Mutating a minibinder against a Prevotella LTXXQ motif family protein

The binder covered a largely helical surface of an LTXXQ motif family protein from Prevotella, where exposed aromatic rings lay among charged side chains. It had 74 residues in three helices, with the third making most of the starting contacts. All structures and outcomes here were computed, and none was checked by experiment.

Target sequence: MLFFLFIAALTISAHEPQEEQKFSPEKFDAELHLFIINEAKLSPQEAAKFFPVYREMQNKQRGLYDRQRKLVTMTPNDESSCMKAIKERDDIDLEMKRIQKTYHERFLDLLPASKVYAVLKAEDKFYRHVFRRFNRNKPQFNWPQMQQQQRRGQQGNQK

Starting binder: MLRFFLRLLTEEFEKLLKKPGTTADDLIEAFRDVAPEVIERMDDDDDEDDEAIDEFLKALFYYVMDALREHEEK

Modelled complex:
């Protein structure tokens, strides 16, 4: 039964016991980094080299998400504003891919390609796992009304 | 389609952040309103572009974290 204790220990060590906010921005990043380490099997030495560069990438991506957020709330209603919105959308998408390419190349300077690939897959997996946990069944929540949903892990709500 | 959900969520967050008395739980509830449809797309095993979903989730969590950060500044 050590496997259950191990999983629980990882979860507990990754976030603080409080009610207001389980995934503060700081704790979210810590959980992401731990998940990447475990999934890609990064050694302590590999992690020490990798994460400063990974955080650099995250900071640049944050700037683009700010631009994207402003874009998604626009309501262009004439030809000029529609053209500007289309160009900004394409510019953001291109720059995001350029950042990804730049930093993936830097990761390859630090880690074997197999581990870089595992890092990228772990990142995608993390966001899917957190989204499911965060919205449907928060494992640490024991709400009586949520009990009627207990079949969600296997719900026939399939399309 | 996914950009439509990002727009709706962003507009709701902006409204909530201007309202006195808004809590972090209010922001979380607005986020949860879009979750069922997103989860269905994630579970659909068709040739849905997995990269598009992954990119959407990254943007979504950035928006949620940015809203929570802004709420803390109040």

Each candidate carried several binder mutations and was compared with the reference, the best design up to that point.

1. The first candidate combined E40D, D54G, L57I and K58R. Glu40 had no steady contact, while Asp54 and Lys58 formed salt bridges with the target's Arg128 and Glu123, and Leu57 lay against its Tyr127, Arg128 and Phe131. The candidate scored far below the reference and could not be placed reliably. Glycine may have cost both a salt bridge and helix stability.

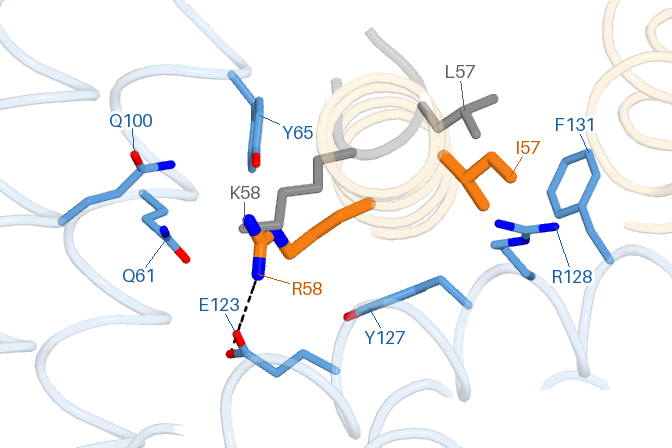
K58R and L57I near target Glu123, Tyr127, Arg128 and Phe131, with old side chains gray, new ones orange and target residues blue. Here and below, any dashes link polar atoms that lie close in one sampled model; some don't hold up in repeat predictions, and the text doesn't count them.

2. Next came E11D, E14D, R32T and R69F. Glu11 had no lasting contact, Glu14 and Arg32 grazed the target's Thr73 and Asn135, and binder Arg69 rested on its Pro25, near Arg62. This set underperformed in silico, leaving the binding mode uncertain. Aspartate and threonine favor helices less than the residues they replaced, which may have contributed.

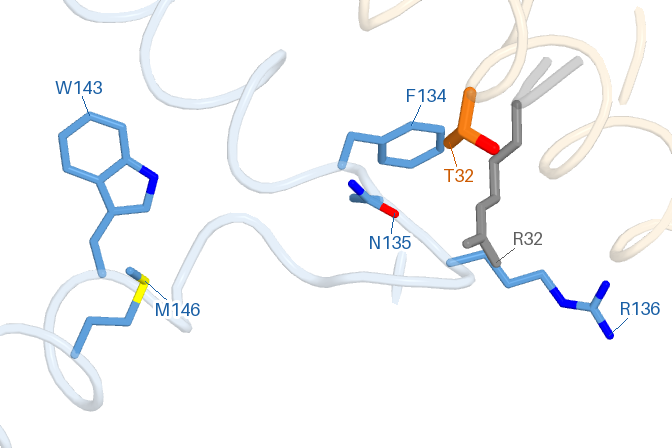
R32T beside target Phe134, Asn135 and Arg136.

3. L57I was paired with Y63F. Leu57 touched the target's Tyr127, Arg128 and Phe131, and Tyr63 hydrogen-bonded to its Gln68 and Arg69 backbone. The pair was computed to be favorable and became the reference. In a shifted pose, Ile57 retained Tyr127 and Phe131, Phe63 packed against Gln68 and Arg69, and binder Phe61 reached target Phe23. Nonpolar packing apparently made up for the lost hydrogen bonds.

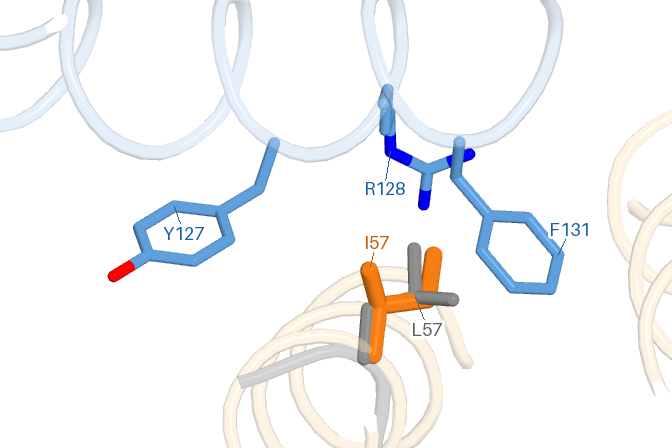
L57I with target Tyr127, Arg128 and Phe131.

4. A35V, I39F and A59T altered two residues resting on the target's Phe131 and, at 59, one on its Tyr65. They were predicted to stabilize the complex and were carried forward. Val35 spanned target Phe131, Phe134 and Asn135, Phe39 moved to Arg132, Asn135 and Lys138, and Thr59 stayed on Tyr65. The larger side chains on helix 2 probably covered this patch more fully.

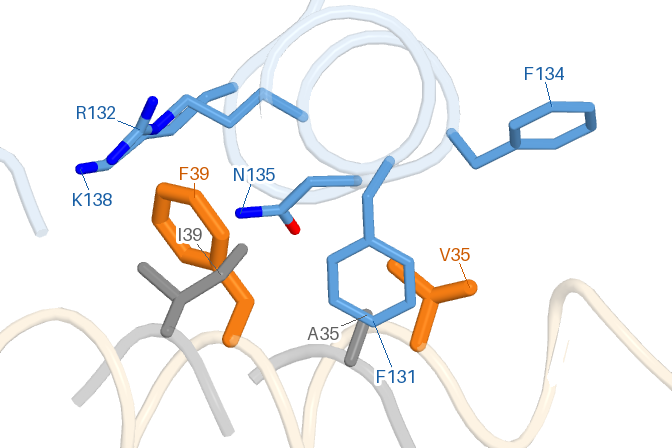
I39F and A35V with target Phe131, Arg132, Phe134, Asn135 and Lys138.

5. This candidate carried R7Y, V35R, V38W and D66E. Arg7 touched the target's Val72, both valines sat on its Phe131, and binder Asp66 lay near target Asp66. It scored far below the reference, with no dependable pose. Arginine and tryptophan were plausibly too large for the space around Phe131.

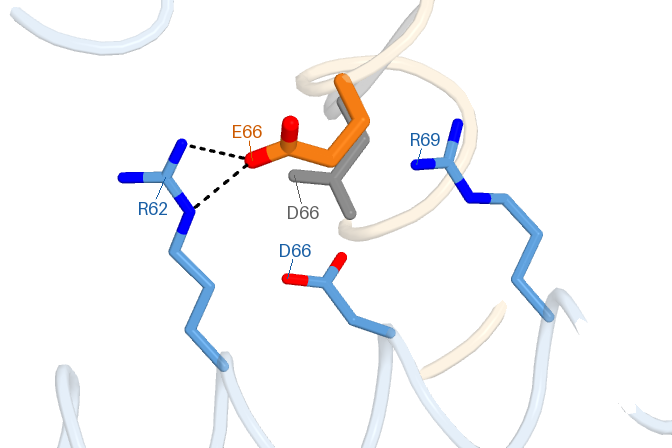
D66E near target Arg62, Asp66 and Arg69.

6. R3E, E55H and K58S replaced an arginine near the target's Arg89, a glutamate hydrogen-bonded to its Gln100, and a lysine bridging its Glu123 and Asp124 while lying on Tyr127. The set was computed to be strongly unfavorable. Glu3 found no steady partner, His55 brushed Tyr65 and Gln68, and Ser58 kept only Tyr127. Losing the lysine's salt bridges was a likely cost.

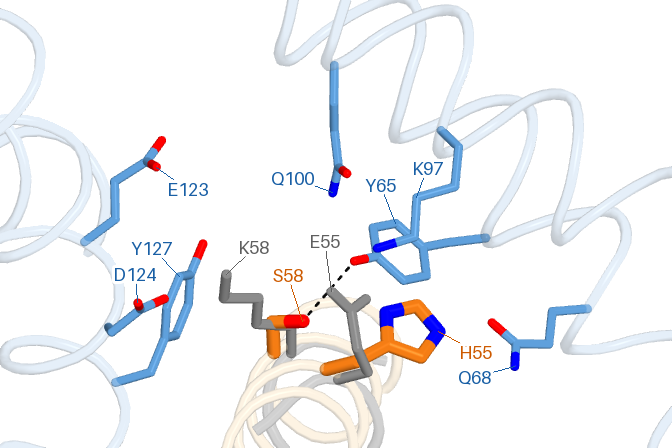
K58S and E55H among target Tyr65, Gln100, Glu123, Asp124 and Tyr127.

7. D33Q changed a residue with no steady contact, and T59L one touching the target's Tyr65. The candidate scored level with the reference and was not kept. Gln33 reached target Phe141 and Leu59 added Gln68, but these extra contacts brought no evident benefit.

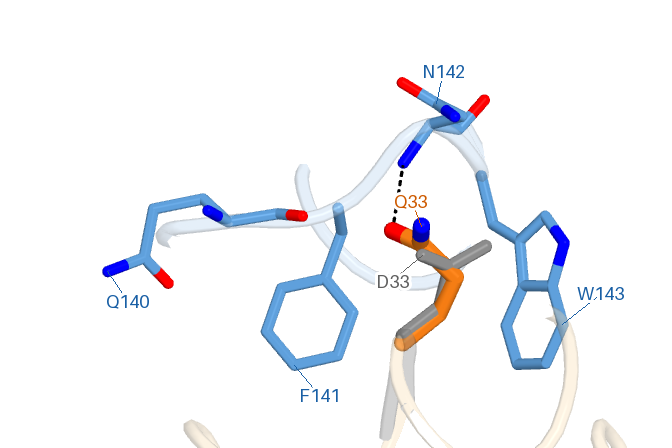
D33Q near target Gln140, Phe141 and Trp143, with the old binder laid onto the new pose.

8. V38S and I57R replaced two residues on the target's Phe131, with Ile57 also touching its Tyr127. The pair underperformed badly in silico, and no trustworthy pose emerged. A small hydroxyl and a long, charged side chain were probably poor substitutes for hydrocarbon against these rings.

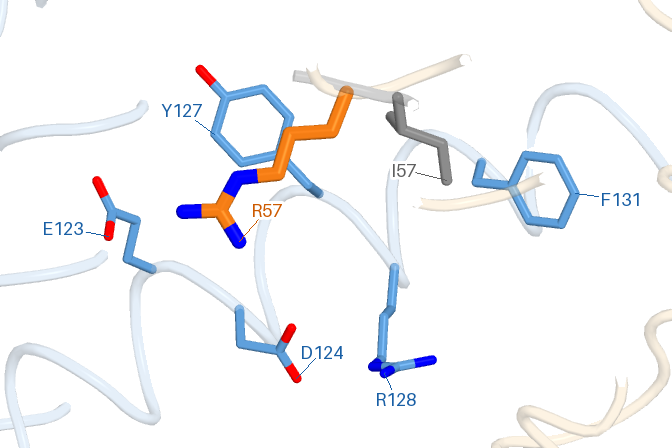
I57R with target Tyr127, Arg128 and Phe131.

9. P36D came with M65L. Pro36 only skimmed the target's Asn135, while Met65 lay on its Phe23, Pro25 and Phe28. The candidate outperformed the reference in silico and replaced it. Leu65 kept those three partners, and Asp36 gained a salt bridge and a backbone hydrogen bond with target Arg136. That pairing, and perhaps removing a proline from helix 2, offered a reasonable explanation.

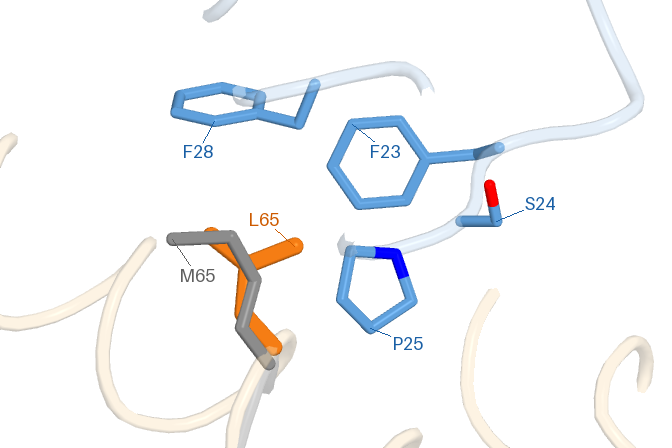
M65L against target Phe23, Pro25 and Phe28.

10. R3E, D54E and F63H were tested together. Arg3 lay against the target's Arg89, Asp54 bridged its Arg128 beside Asp124, and Phe63 rested on its Arg69. The combination was predicted to destabilize the complex. Glu3 formed a salt bridge with Arg89 and Glu54 kept the aspartate's partners, but His63 moved to Tyr65, and binder Arg7 lost target Val72. The altered packing may have outweighed the new charge pair.

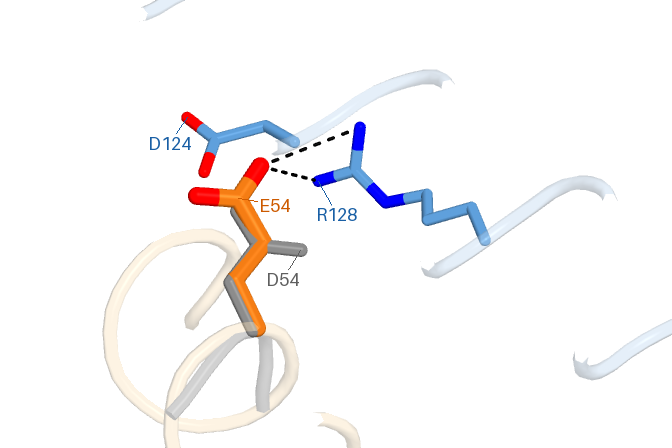
D54E with target Asp124 and Arg128, with the old binder laid onto the new pose.

11. E55Q and F61M changed a glutamate hydrogen-bonded to the target's Gln100 and a ring nestled among its Phe23, Phe28, Tyr127, Val130, Phe131 and Phe134. The computed effect was neutral, so the reference stood. Gln55 bonded to both Tyr65 and Gln100, and Met61 retained every partner except Phe23. This suggested that position 61 did not need an aromatic ring.

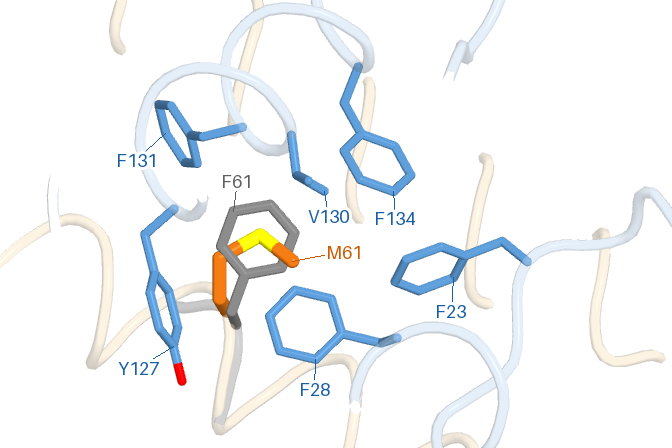
F61M among target Phe23, Phe28, Tyr127, Val130, Phe131 and Phe134.

12. The mutations here were T10Q, R32W, D54Y and I57Y. Thr10 touched the target's Arg69 and Thr73, Arg32 its Phe134 and Arg136, Asp54 its Asp124 and Arg128, and Ile57 its Tyr127 and Phe131. The result scored well below the reference. All four new side chains made contact in a shifted pose, but Asp54's salt bridge and Arg32's hydrogen bond vanished, and binder Phe31 and Val35 left target Phe134. The added bulk may have displaced the binder.

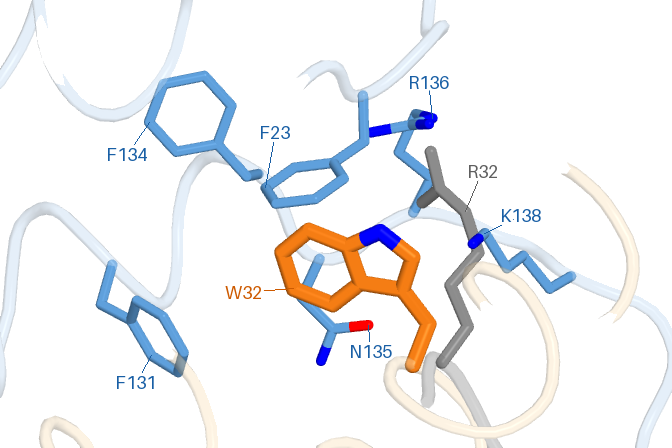
R32W near target Phe23, Phe134, Asn135 and Arg136, with the old binder laid onto the new pose.

13. R32S was combined with E55Q. Arg32 hydrogen-bonded to the backbone of the target's Phe134 and lay along Arg136, while Glu55 bonded to its Gln100. The prediction hardly moved, and neither mutation was adopted. Ser32 touched only Arg136 and Gln55 switched to Tyr65, so both original hydrogen bonds appeared dispensable.

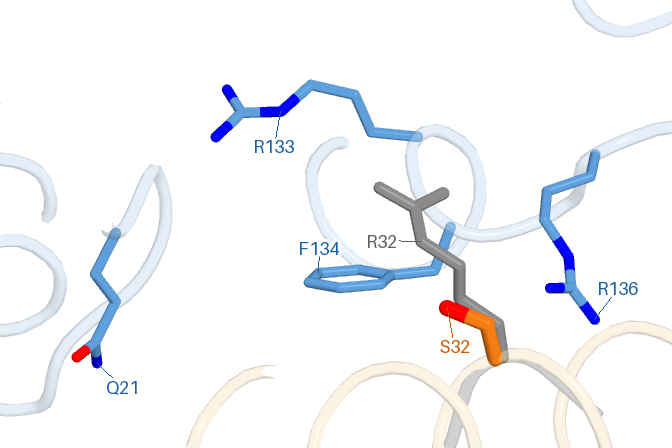
R32S beside target Arg133, Phe134 and Arg136.

14. L6I and F61W altered a leucine on the target's Val72 and the phenylalanine in its aromatic cluster. They were predicted to destabilize the complex markedly. Ile6 kept Val72, and Trp61 kept all its neighbors while adding a hydrogen bond to the Tyr127 backbone, although binder Lys58 lost its packing against target Glu123. The contacts explained little of so large a drop, but tryptophan may have crowded the site.

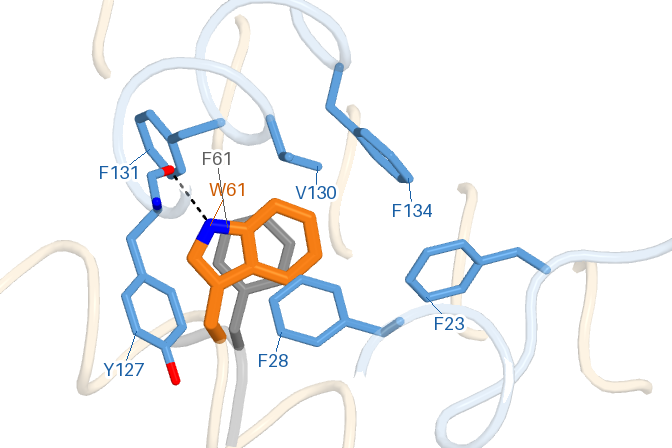
F61W among target Phe23, Phe28, Tyr127, Val130, Phe131 and Phe134.

15. This set comprised T10A, F39Y, F61I and Y62Q. Thr10 touched the target's Arg69 and Thr73, Phe39 its Phe131, Arg132 and Asn135, and Phe61 its aromatic cluster. Tyr62 lay on target Arg62 and Tyr65, hydrogen-bonding to the Arg62 backbone and Asp66. The candidate scored above the reference and took its place. Ala10 made only glancing contact, Tyr39 retained Phe131 and Asn135, and Ile61 fitted against Phe28, Tyr127, Val130 and Phe131. Gln62 stayed on Tyr65 and hydrogen-bonded to Tyr127, while binder Asp25 gained a salt bridge to target Lys22. Smaller side chains may have let the helices seat better, though no mutation could be credited alone.

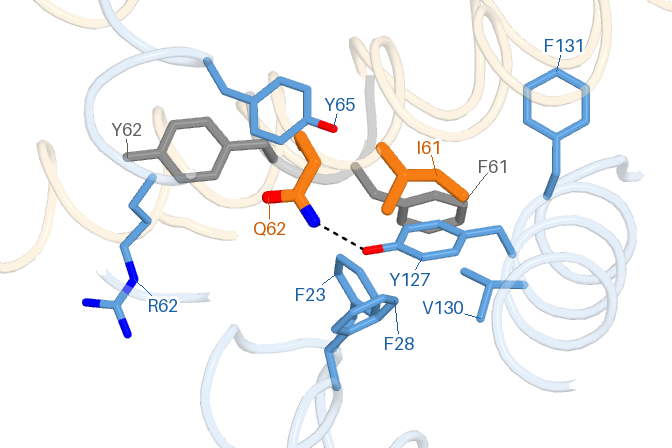
F61I and Y62Q with target Phe28, Arg62, Tyr65, Tyr127, Val130 and Phe131.

16. R7K and E48D changed an arginine brushing the target's Val72, Met74 and Thr75 and a loop glutamate with no steady partner. The pair made no appreciable difference in silico and was dropped. The pose shifted, but Lys7 still only grazed that stretch and Asp48 found no partner, as might be expected of conservative changes at the periphery.

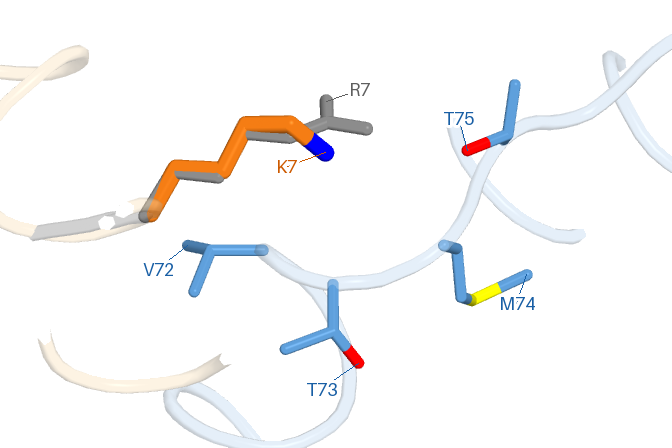
R7K near target Val72, Thr73, Met74 and Thr75, with the old binder laid onto the new pose.

The best design overall was candidate 15, which carried T10A, A35V, P36D, I39Y, L57I, A59T, F61I, Y62Q, Y63F and M65L. It scored far above the starting binder, with a confidently predicted interface.

Final binder: MLRFFLRLLAEEFEKLLKKPGTTADDLIEAFRDVVDEVYERMDDDDDEDDEAIDEFIKTLIQFVLDALREHEEK

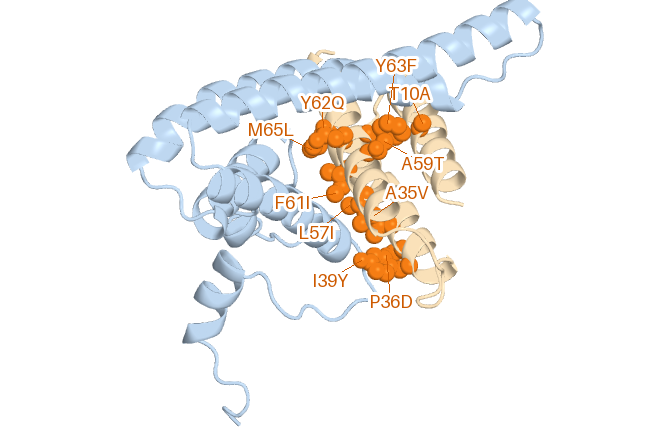
The final complex, with the target pale blue, the binder pale orange and side chains that differ from the start as orange spheres.

The predictions favored moderately sized nonpolar side chains over the target's aromatic core: binder Val35, Val38, Ile57, Leu60 and Ile61 around target Phe131 and its neighbors, and Leu65 on target Phe23, Pro25 and Phe28. Binder rings suited the margins, with Tyr39 by target Asn135 and Phe63 against target Gln68, Arg69 and Val72. Around this core, the favored designs placed acids at 36 and 54 opposite target Arg136 and Arg128, lysine at 58 opposite target Glu123, and finally glutamine at 62 by target Tyr65 and Tyr127.

They disfavored candidates that put tryptophan at 38 or 61, arginine at 35 or 57, serine at 38 or tyrosine at 57, and those that removed the charge at 54 or 58. Because mutations came in groups, these preferences remained inferences. Extra contacts alone did not reliably improve the predicted binding.